# Mutating an antibody Fv against AsbD

The target is the petrobactin biosynthesis protein AsbD from Bacillales.

Target sequence: MTRQQLIKSIYDIMENSLELQTLSSFNEDARLNEDLYMDSIMVLQLILHIELDLGISIPDEVLVPRDFKTVGTLASFLEKQQKVV

Starting Fv, numbered sequentially along each chain: VH: EVQLQESGPSLVKPSQTLSLTCSVTGDSKRKGYQSWIRKFPGNKLEYMGYILFNGETHYHPSLKSRISITRDTSKNQHYLQLSSVTTEDTATYYCANVLPFYWGEGTLVTVSA VL: DIVLTQSPATLSVTPGDSVSLSCRASQSIGSQLHWYQQKSHESPRLLIKYRNTLESGIPSRFSGSGSGTDFTLSINSVETEDFGMYFCQQIRNELLTFGGGTKLEIK

Computed backbone of the complex, before any changes:
Amino acid sequence: MTRQQLIKSIYDIMENSLELQTLSSFNEDARLNEDLYMDSIMVLQLILHIELDLGISIPDEVLVPRDFKTVGTLASFLEKQQKVV
Amino acid sequence: EVQLQESGPSLVKPSQTLSLTCSVTGDSKRKGYQSWIRKFPGNKLEYMGYILFNGETHYHPSLKSRISITRDTSKNQHYLQLSSVTTEDTATYYCANVLPFYWGEGTLVTVSA
Amino acid sequence: DIVLTQSPATLSVTPGDSVSLSCRASQSIGSQLHWYQQKSHESPRLLIKYRNTLESGIPSRFSGSGSGTDFTLSINSVETEDFGMYFCQQIRNELLTFGGGTKLEIK
Repeated sequence: MTRQQLIKSIYDIMENSLELQTLSSFNEDARLNEDLYMDSIMVLQLILHIELDLGISIPDEVLVPRDFKTVGTLASFLEKQQKVV
Repeated sequence: EVQLQESGPSLVKPSQTLSLTCSVTGDSKRKGYQSWIRKFPGNKLEYMGYILFNGETHYHPSLKSRISITRDTSKNQHYLQLSSVTTEDTATYYCANVLPFYWGEGTLVTVSA
Repeated sequence: DIVLTQSPATLSVTPGDSVSLSCRASQSIGSQLHWYQQKSHESPRLLIKYRNTLESGIPSRFSGSGSGTDFTLSINSVETEDFGMYFCQQIRNELLTFGGGTKLEIK
């Protein structure tokens, strides 16, 4: 998937699966916790939906909150993970 | 498929520390995501807390002063310690994944003088 | 804390009956609700995730519905293996909570 397709998929998961009420603040620079008010359970649910819905493998070590600070850093990470066998 | 198995003592005296081990086996990519849940007599379930892949822990506020969840990723094990137990801590203790929850078999722990 | 209230506490039925179990949340949780079954001397088993998604291997006679604060687990034509406890769980925030349970028992 392209970076833009990944960002759209992240938005769709947040809207439809997590039912976030904060998506008026959504953009690439939006911080998952500070701007979108996602707690650790919501972030975990996002990661699980990404794996199940998009088929992108995310190893345990990459679930460090710093790597998932913003929508943009998450999308860049997912772009890289798609290229891993 | 992931499998979870609790182990530890079945009887603990009041004021002691309850210590349990959860062993995780199988194909789970999320072996580092573990929680502890207990079921009291009378079928009330309480989510005690969880530990994330990076070691970050989240505890039920009523237990925060007494609970510790830790792990050893090299052994695929995580641990529950609950200090200063009373008879009110008598329950069946389960380890489980965090979302979706797959549960271990459970172990009954009785706190009795 | 988000409180989940399940009703009825006990439901006595004959195999073949269709039943509905209620779970009500103290505040809106969207669709962030799981249903579990627990039979005697077993651990809980996930039945329904995210309000209405059937877990793999669960018979199609189970279904879930509702949203916001009012949720229903339905069993169409109860079978003898369905008797036991049923729990709802909210997953909206870090303070995860369970309902008090409904016991489904044979009449």

Every structure and binding effect here is a computer prediction, not a measurement.

## Heavy-chain L99I

Can you tell me whether binding gets worse or better with heavy-chain L99I?

Prediction: Better, most likely.

In CDR-H3, leucine rests against target Q45. Isoleucine keeps that contact and also reaches target L44, while heavy-chain Y33 gains packing against target D60. Branching closer to the backbone may suit this helical surface. The variant becomes the parent.

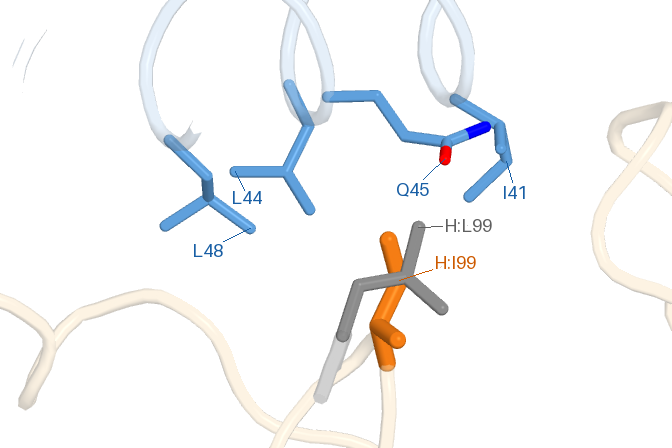
Heavy-chain L99I beside target I41, L44, Q45 and L48, with the old side chain gray, the new one orange and target residues blue. Dashes in these pictures mark polar contacts in a single prediction; only those that persist from model to model count as bonds in the text.

## Light-chain N93T+E94D

Would light-chain N93T+E94D bind any differently from the parent?

Prediction: Yes, more weakly.

Both positions lie in CDR-L3, where residue 93 only grazes the target. E94 hydrogen-bonds to target D39 and S40. The shorter aspartate loses those bonds and packs against target I41, yet stays near D39's like charge. Heavy-chain Y50 also loses its bond to S40, though heavy-chain E56 gains one. Lost reach is a plausible cause, but either mutation could contribute.

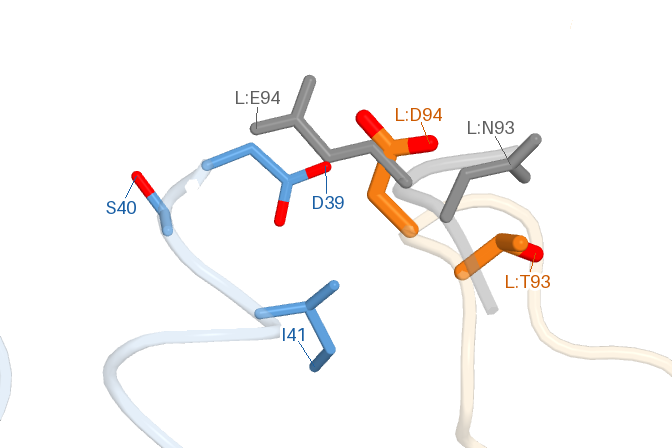
Light-chain N93T+E94D with target D39, S40 and I41.

## Light-chain Q32F

Is light-chain Q32F a neutral change as far as binding goes?

Prediction: Yes, essentially neutral.

This CDR-L1 glutamine hydrogen-bonds to target E19 and the backbone of S17. Phenylalanine cannot, but lies against target L18, E19, M42 and Q45 instead. The added packing appears to offset the lost bonds. The parent keeps Q32.

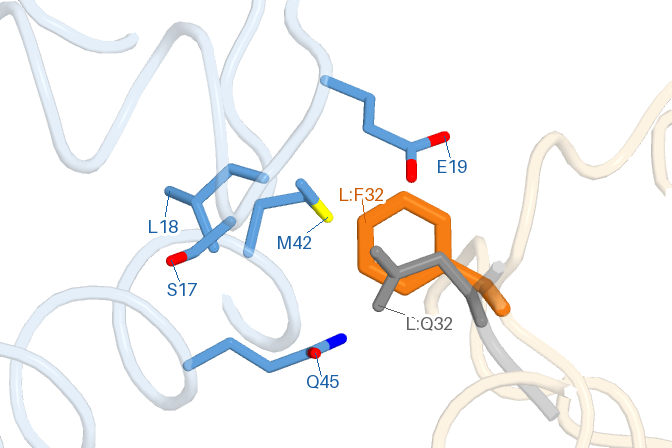
Light-chain Q32F among target S17, L18, E19, M42 and Q45.

## Heavy-chain K29R

Does heavy-chain K29R reduce affinity for the target?

Prediction: No, affinity seems steady.

K29, in CDR-H1, shares a backbone hydrogen bond with target D60. Arginine preserves it, adding packing against target E51 and P59 and a salt bridge to E51. These bring no clear benefit, perhaps because exposed charges give up favorable contact with water when they pair. K29 stays.

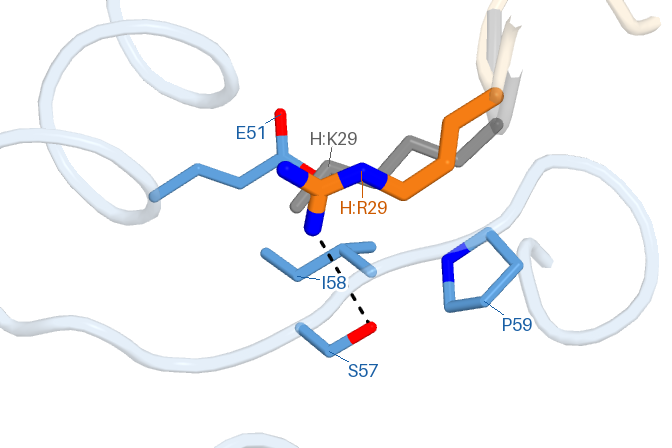
Heavy-chain K29R near target E51, S57, I58 and P59.

## Light-chain Q32S

Suppose we drop light-chain Q32S from the panel. Would we miss a better binder?

Prediction: No, binding declines.

Serine trades glutamine's bonds to target S17 and E19 for one to target Q45. Light-chain S31 switches its side-chain bond from E19 to the S17 backbone, and light-chain Y50 loses its bond to Q45. Unlike phenylalanine, serine probably has too little bulk to compensate through packing.

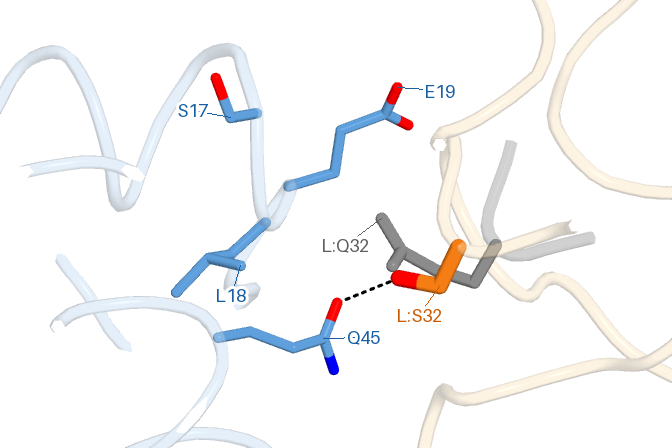
Light-chain Q32S with target S17, L18, E19 and Q45.

## Heavy-chain F53Y + light-chain E94D

How would you characterise the outcome of heavy-chain F53Y + light-chain E94D?

Prediction: Impaired binding.

In CDR-H2, F53 touches target L63, whereas the more polar tyrosine lies against target D60 and E61. Light-chain D94 again lacks glutamate's bonds to target D39 and S40, and heavy-chain Y50 again lets go of S40. The repetition casts suspicion on E94D without isolating it.

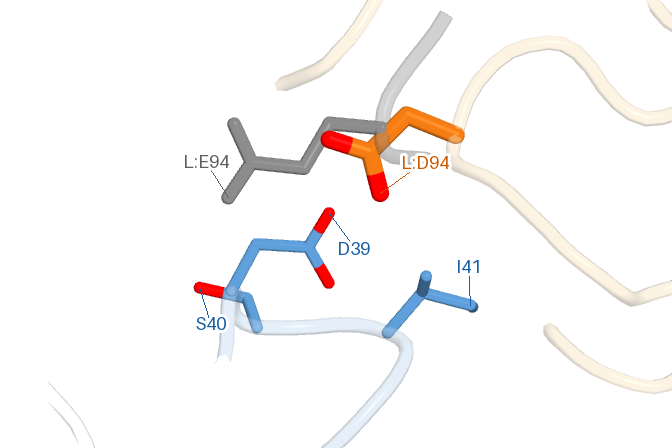
Light-chain E94D beside target D39, S40 and I41.

## Heavy-chain Y33A+F53R

Does binding get worse or better with heavy-chain Y33A+F53R?

Prediction: Worse, most likely.

The CDR-H1 ring of Y33 covers target L44, D60 and L63, while alanine makes no lasting contact. Arginine at 53 leaves L63 for target D60 and E61, but forms no salt bridge despite its charge. Heavy-chain R30 also loses its links to target I58 and D60. Uncovering the leucines may be costly, though the mutations' effects cannot be separated.

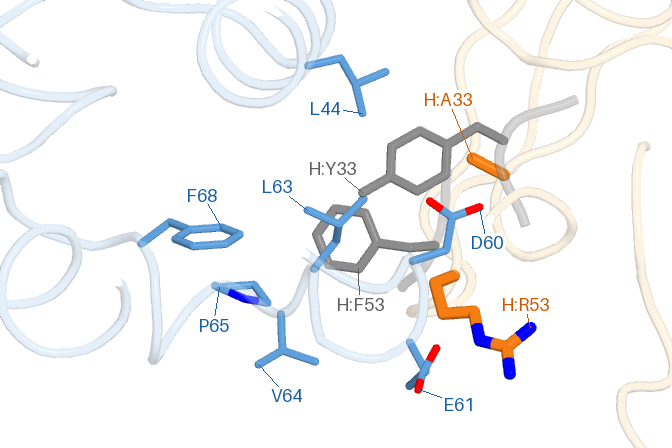
Heavy-chain Y33A+F53R with target L44, D60, E61, L63, V64, P65 and F68.

## Heavy-chain Y33K

Would heavy-chain Y33K bind any differently from the parent?

Prediction: Yes, more weakly.

Lysine still touches target L44 and D60, and even gains a salt bridge and a backbone hydrogen bond to D60. It loses target L63, however. A broad ring seems to serve this partly hydrophobic patch better than a slender, flexible side chain with a complementary charge.

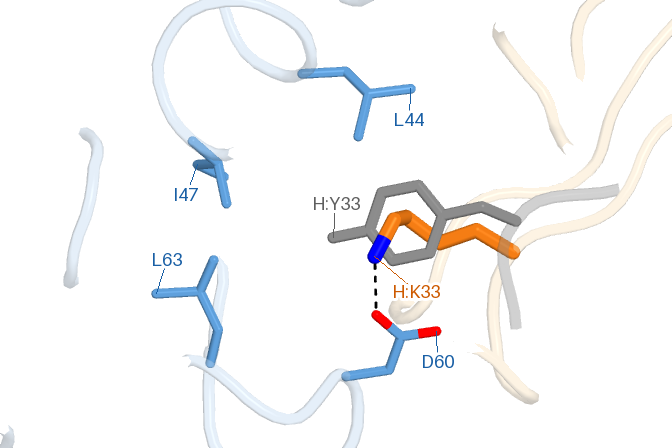
Heavy-chain Y33K near target L44, I47, D60 and L63.

## Light-chain N93S

Is light-chain N93S neutral for binding?

Prediction: No, it is detrimental.

Asparagine only brushes target D39 and I41, and serine brushes I41 alone, so direct contacts explain little. Next door, light-chain E94 loses its backbone bond to D39, while heavy-chain I99 shifts from target Q45 to L48. N93 may help hold CDR-L3 in shape.

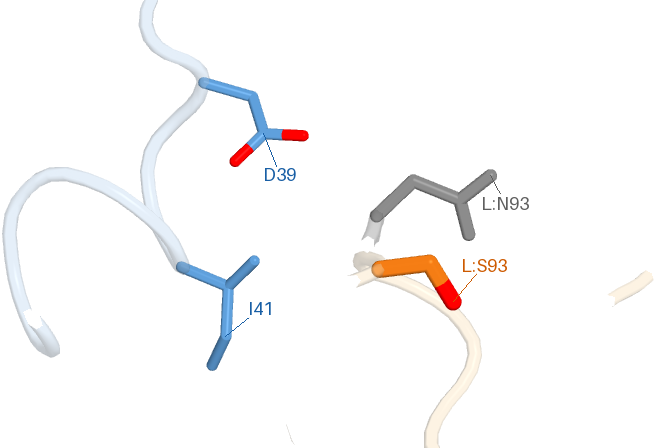
Light-chain N93S beside target D39 and I41.

## Light-chain R92K

Does light-chain R92K reduce affinity?

Prediction: Yes, affinity seems to decrease.

Both residues carry a positive charge and hydrogen-bond from CDR-L3 to the backbone of target L18. Around them, light-chain S31 loses a bond to target E19, while light-chain S28 gains one and light-chain Q32 gains a bond to target H49. These exchanges do not clearly explain the decline.

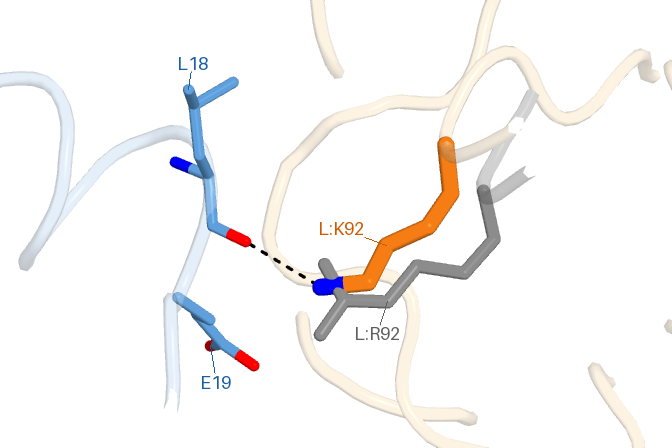
Light-chain R92K with target L18 and E19.

## Light-chain Y50L+N93Y

If we set aside light-chain Y50L+N93Y, would we miss a better binder?

Prediction: No, binding declines sharply.

In the parent, Y50 of CDR-L2 hydrogen-bonds to target Q45 and leans on H49, while N93 makes only glancing contact. The variant cannot be placed reliably on the target, so its contacts are unknown. Leucine lacks tyrosine's ring and hydroxyl, which could matter, but this pair alone cannot apportion the loss.

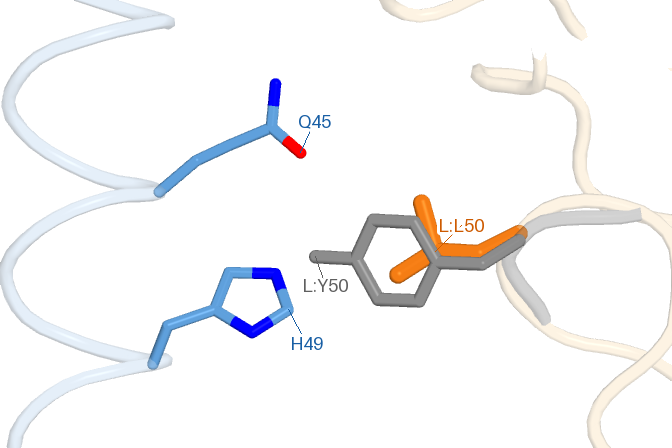
Light-chain Y50L near target Q45 and H49, with the variant laid onto the parent's pose.

## Light-chain N93Y

How would you describe the outcome of light-chain N93Y alone?

Prediction: Impaired binding.

Tyrosine merely skims target I41, but neighboring light-chain E94 loses its backbone bond to target D39 and its bond to the S40 backbone. Small and large replacements both disturb E94, supporting a structural role for N93. The decline is milder than with Y50L+N93Y, suggesting that Y50L adds harm there.

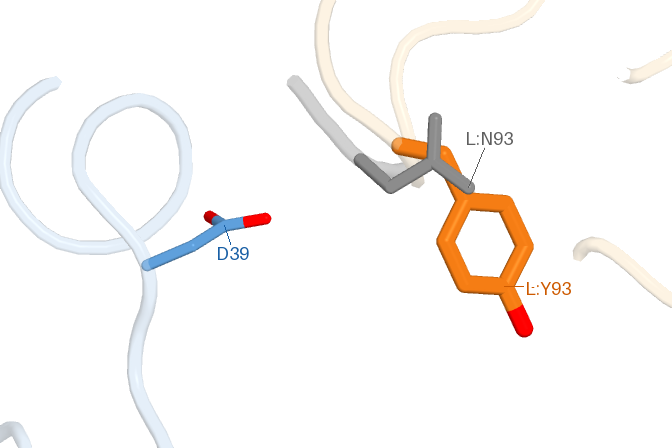
Light-chain N93Y beside target D39.

## Heavy-chain G32F + light-chain G30Y

Can you tell whether binding gets worse or better with heavy-chain G32F + light-chain G30Y?

Prediction: Better, most likely.

In CDR-H1, phenylalanine keeps glycine's backbone bond to target D60 and adds packing against D60 and E61. In CDR-L1, glycine scarcely reaches target E19, whereas tyrosine lies against E19 and Q21. Heavy-chain Y33 also gains a backbone bond to D60. The rings plausibly cover previously unused surface, though neither can be credited alone. This variant becomes the parent.

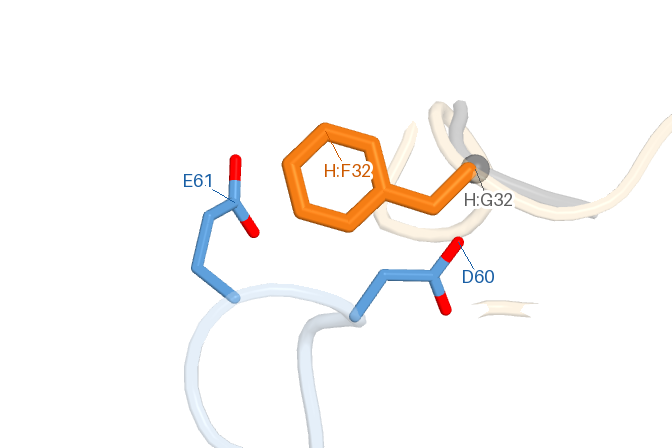
Heavy-chain G32F against target D60 and E61.

## Heavy-chain K31T

Would heavy-chain K31T bind any differently from the new parent?

Prediction: Yes, more weakly.

K31, in CDR-H1, forms a salt bridge with target E61. Threonine retains the backbone bond to target D60 but is short and uncharged, so the bridge disappears. Heavy-chain Y33 loses its backbone bond to D60 too. A long, positive side chain appears to suit this acidic spot.

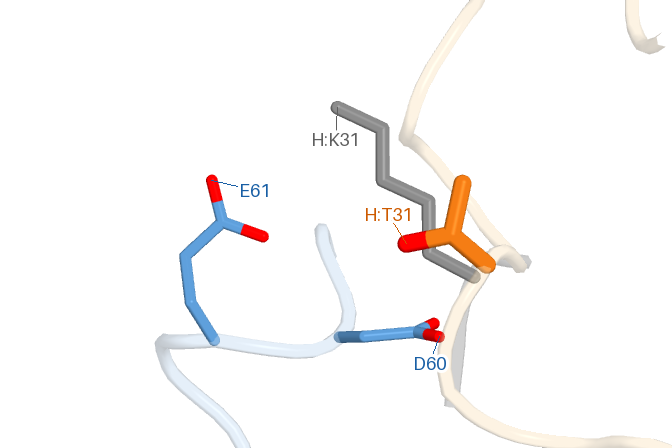
Heavy-chain K31T with target D60 and E61.

## Light-chain Y50N

Is light-chain Y50N a neutral change?

Prediction: No, it is detrimental.

In this parent, tyrosine hydrogen-bonds to target Q45 and H49 and packs against H49. Asparagine hardly reaches Q45, and light-chain Q32 loses its bond to target E19. As with Y50L, the result points to a need for tyrosine's reach and ring.

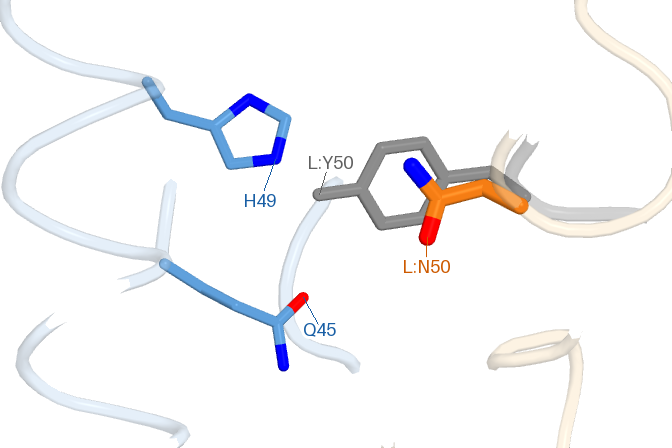
Light-chain Y50N near target Q45 and H49.

## Heavy-chain Y33L + light-chain E94N

Does heavy-chain Y33L + light-chain E94N reduce affinity?

Prediction: Yes, affinity seems to decrease.

Leucine keeps tyrosine's contact with target L44 but loses D60, and nearby heavy-chain K29 and F32 lose contacts too. Asparagine removes glutamate's like charge beside target D39, but also its hydrogen bonds to D39 and S40. Any relief from repulsion seems outweighed by the combined losses.

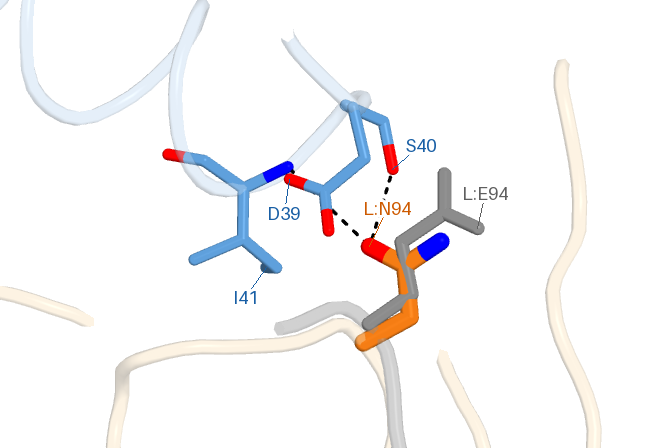
Light-chain E94N beside target D39, S40 and I41.

## What does this target want from a binder?

The best design carries heavy-chain L99I+G32F and light-chain G30Y. It is predicted to bind far better than the starting Fv, with moderate confidence in the modelled interface.

Final sequence: VH: EVQLQESGPSLVKPSQTLSLTCSVTGDSKRKFYQSWIRKFPGNKLEYMGYILFNGETHYHPSLKSRISITRDTSKNQHYLQLSSVTTEDTATYYCANVIPFYWGEGTLVTVSA VL: DIVLTQSPATLSVTPGDSVSLSCRASQSIYSQLHWYQQKSHESPRLLIKYRNTLESGIPSRFSGSGSGTDFTLSINSVETEDFGMYFCQQIRNELLTFGGGTKLEIK

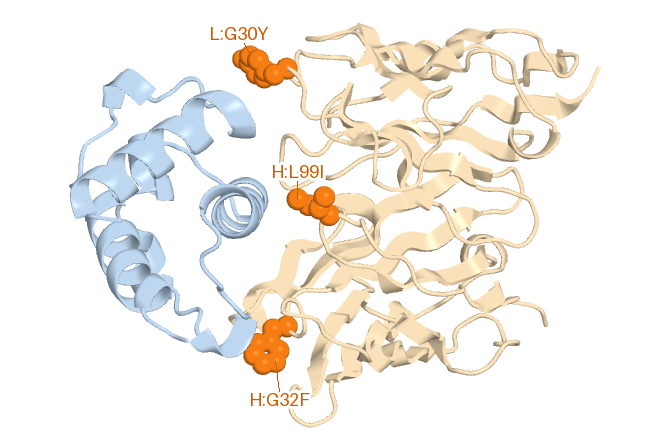
The final complex, with the target pale blue, the binder pale orange and side chains that differ from the start as orange spheres.

The predictions favor positive charge facing target E51, D60 and E61, supplied by heavy-chain K29, R30 and K31, with arginine equally acceptable at 29. They favor hydrophobic packing around target L44 and Q45, with isoleucine at heavy-chain 99 and tyrosine at 33. Heavy-chain F53 covers target L63 through P65, although its replacements appear only in pairs. Aromatic rings at heavy-chain 32 and light-chain 30 are favored together.

Elsewhere in the light chain, the predictions favor Y50 against target Q45 and H49, R92 at the backbone of target L18 and E19, and glutamine or phenylalanine at 32. N93 seems to support E94, which joins heavy-chain Y50 and H58 in bonding to target S40. Every variant replacing E94 fares worse, though each carries another mutation.

The predictions argue against shortening side chains that reach the target, trading the heavy-chain Y33 ring for a salt bridge, and assuming that a residue with little direct contact is free to change.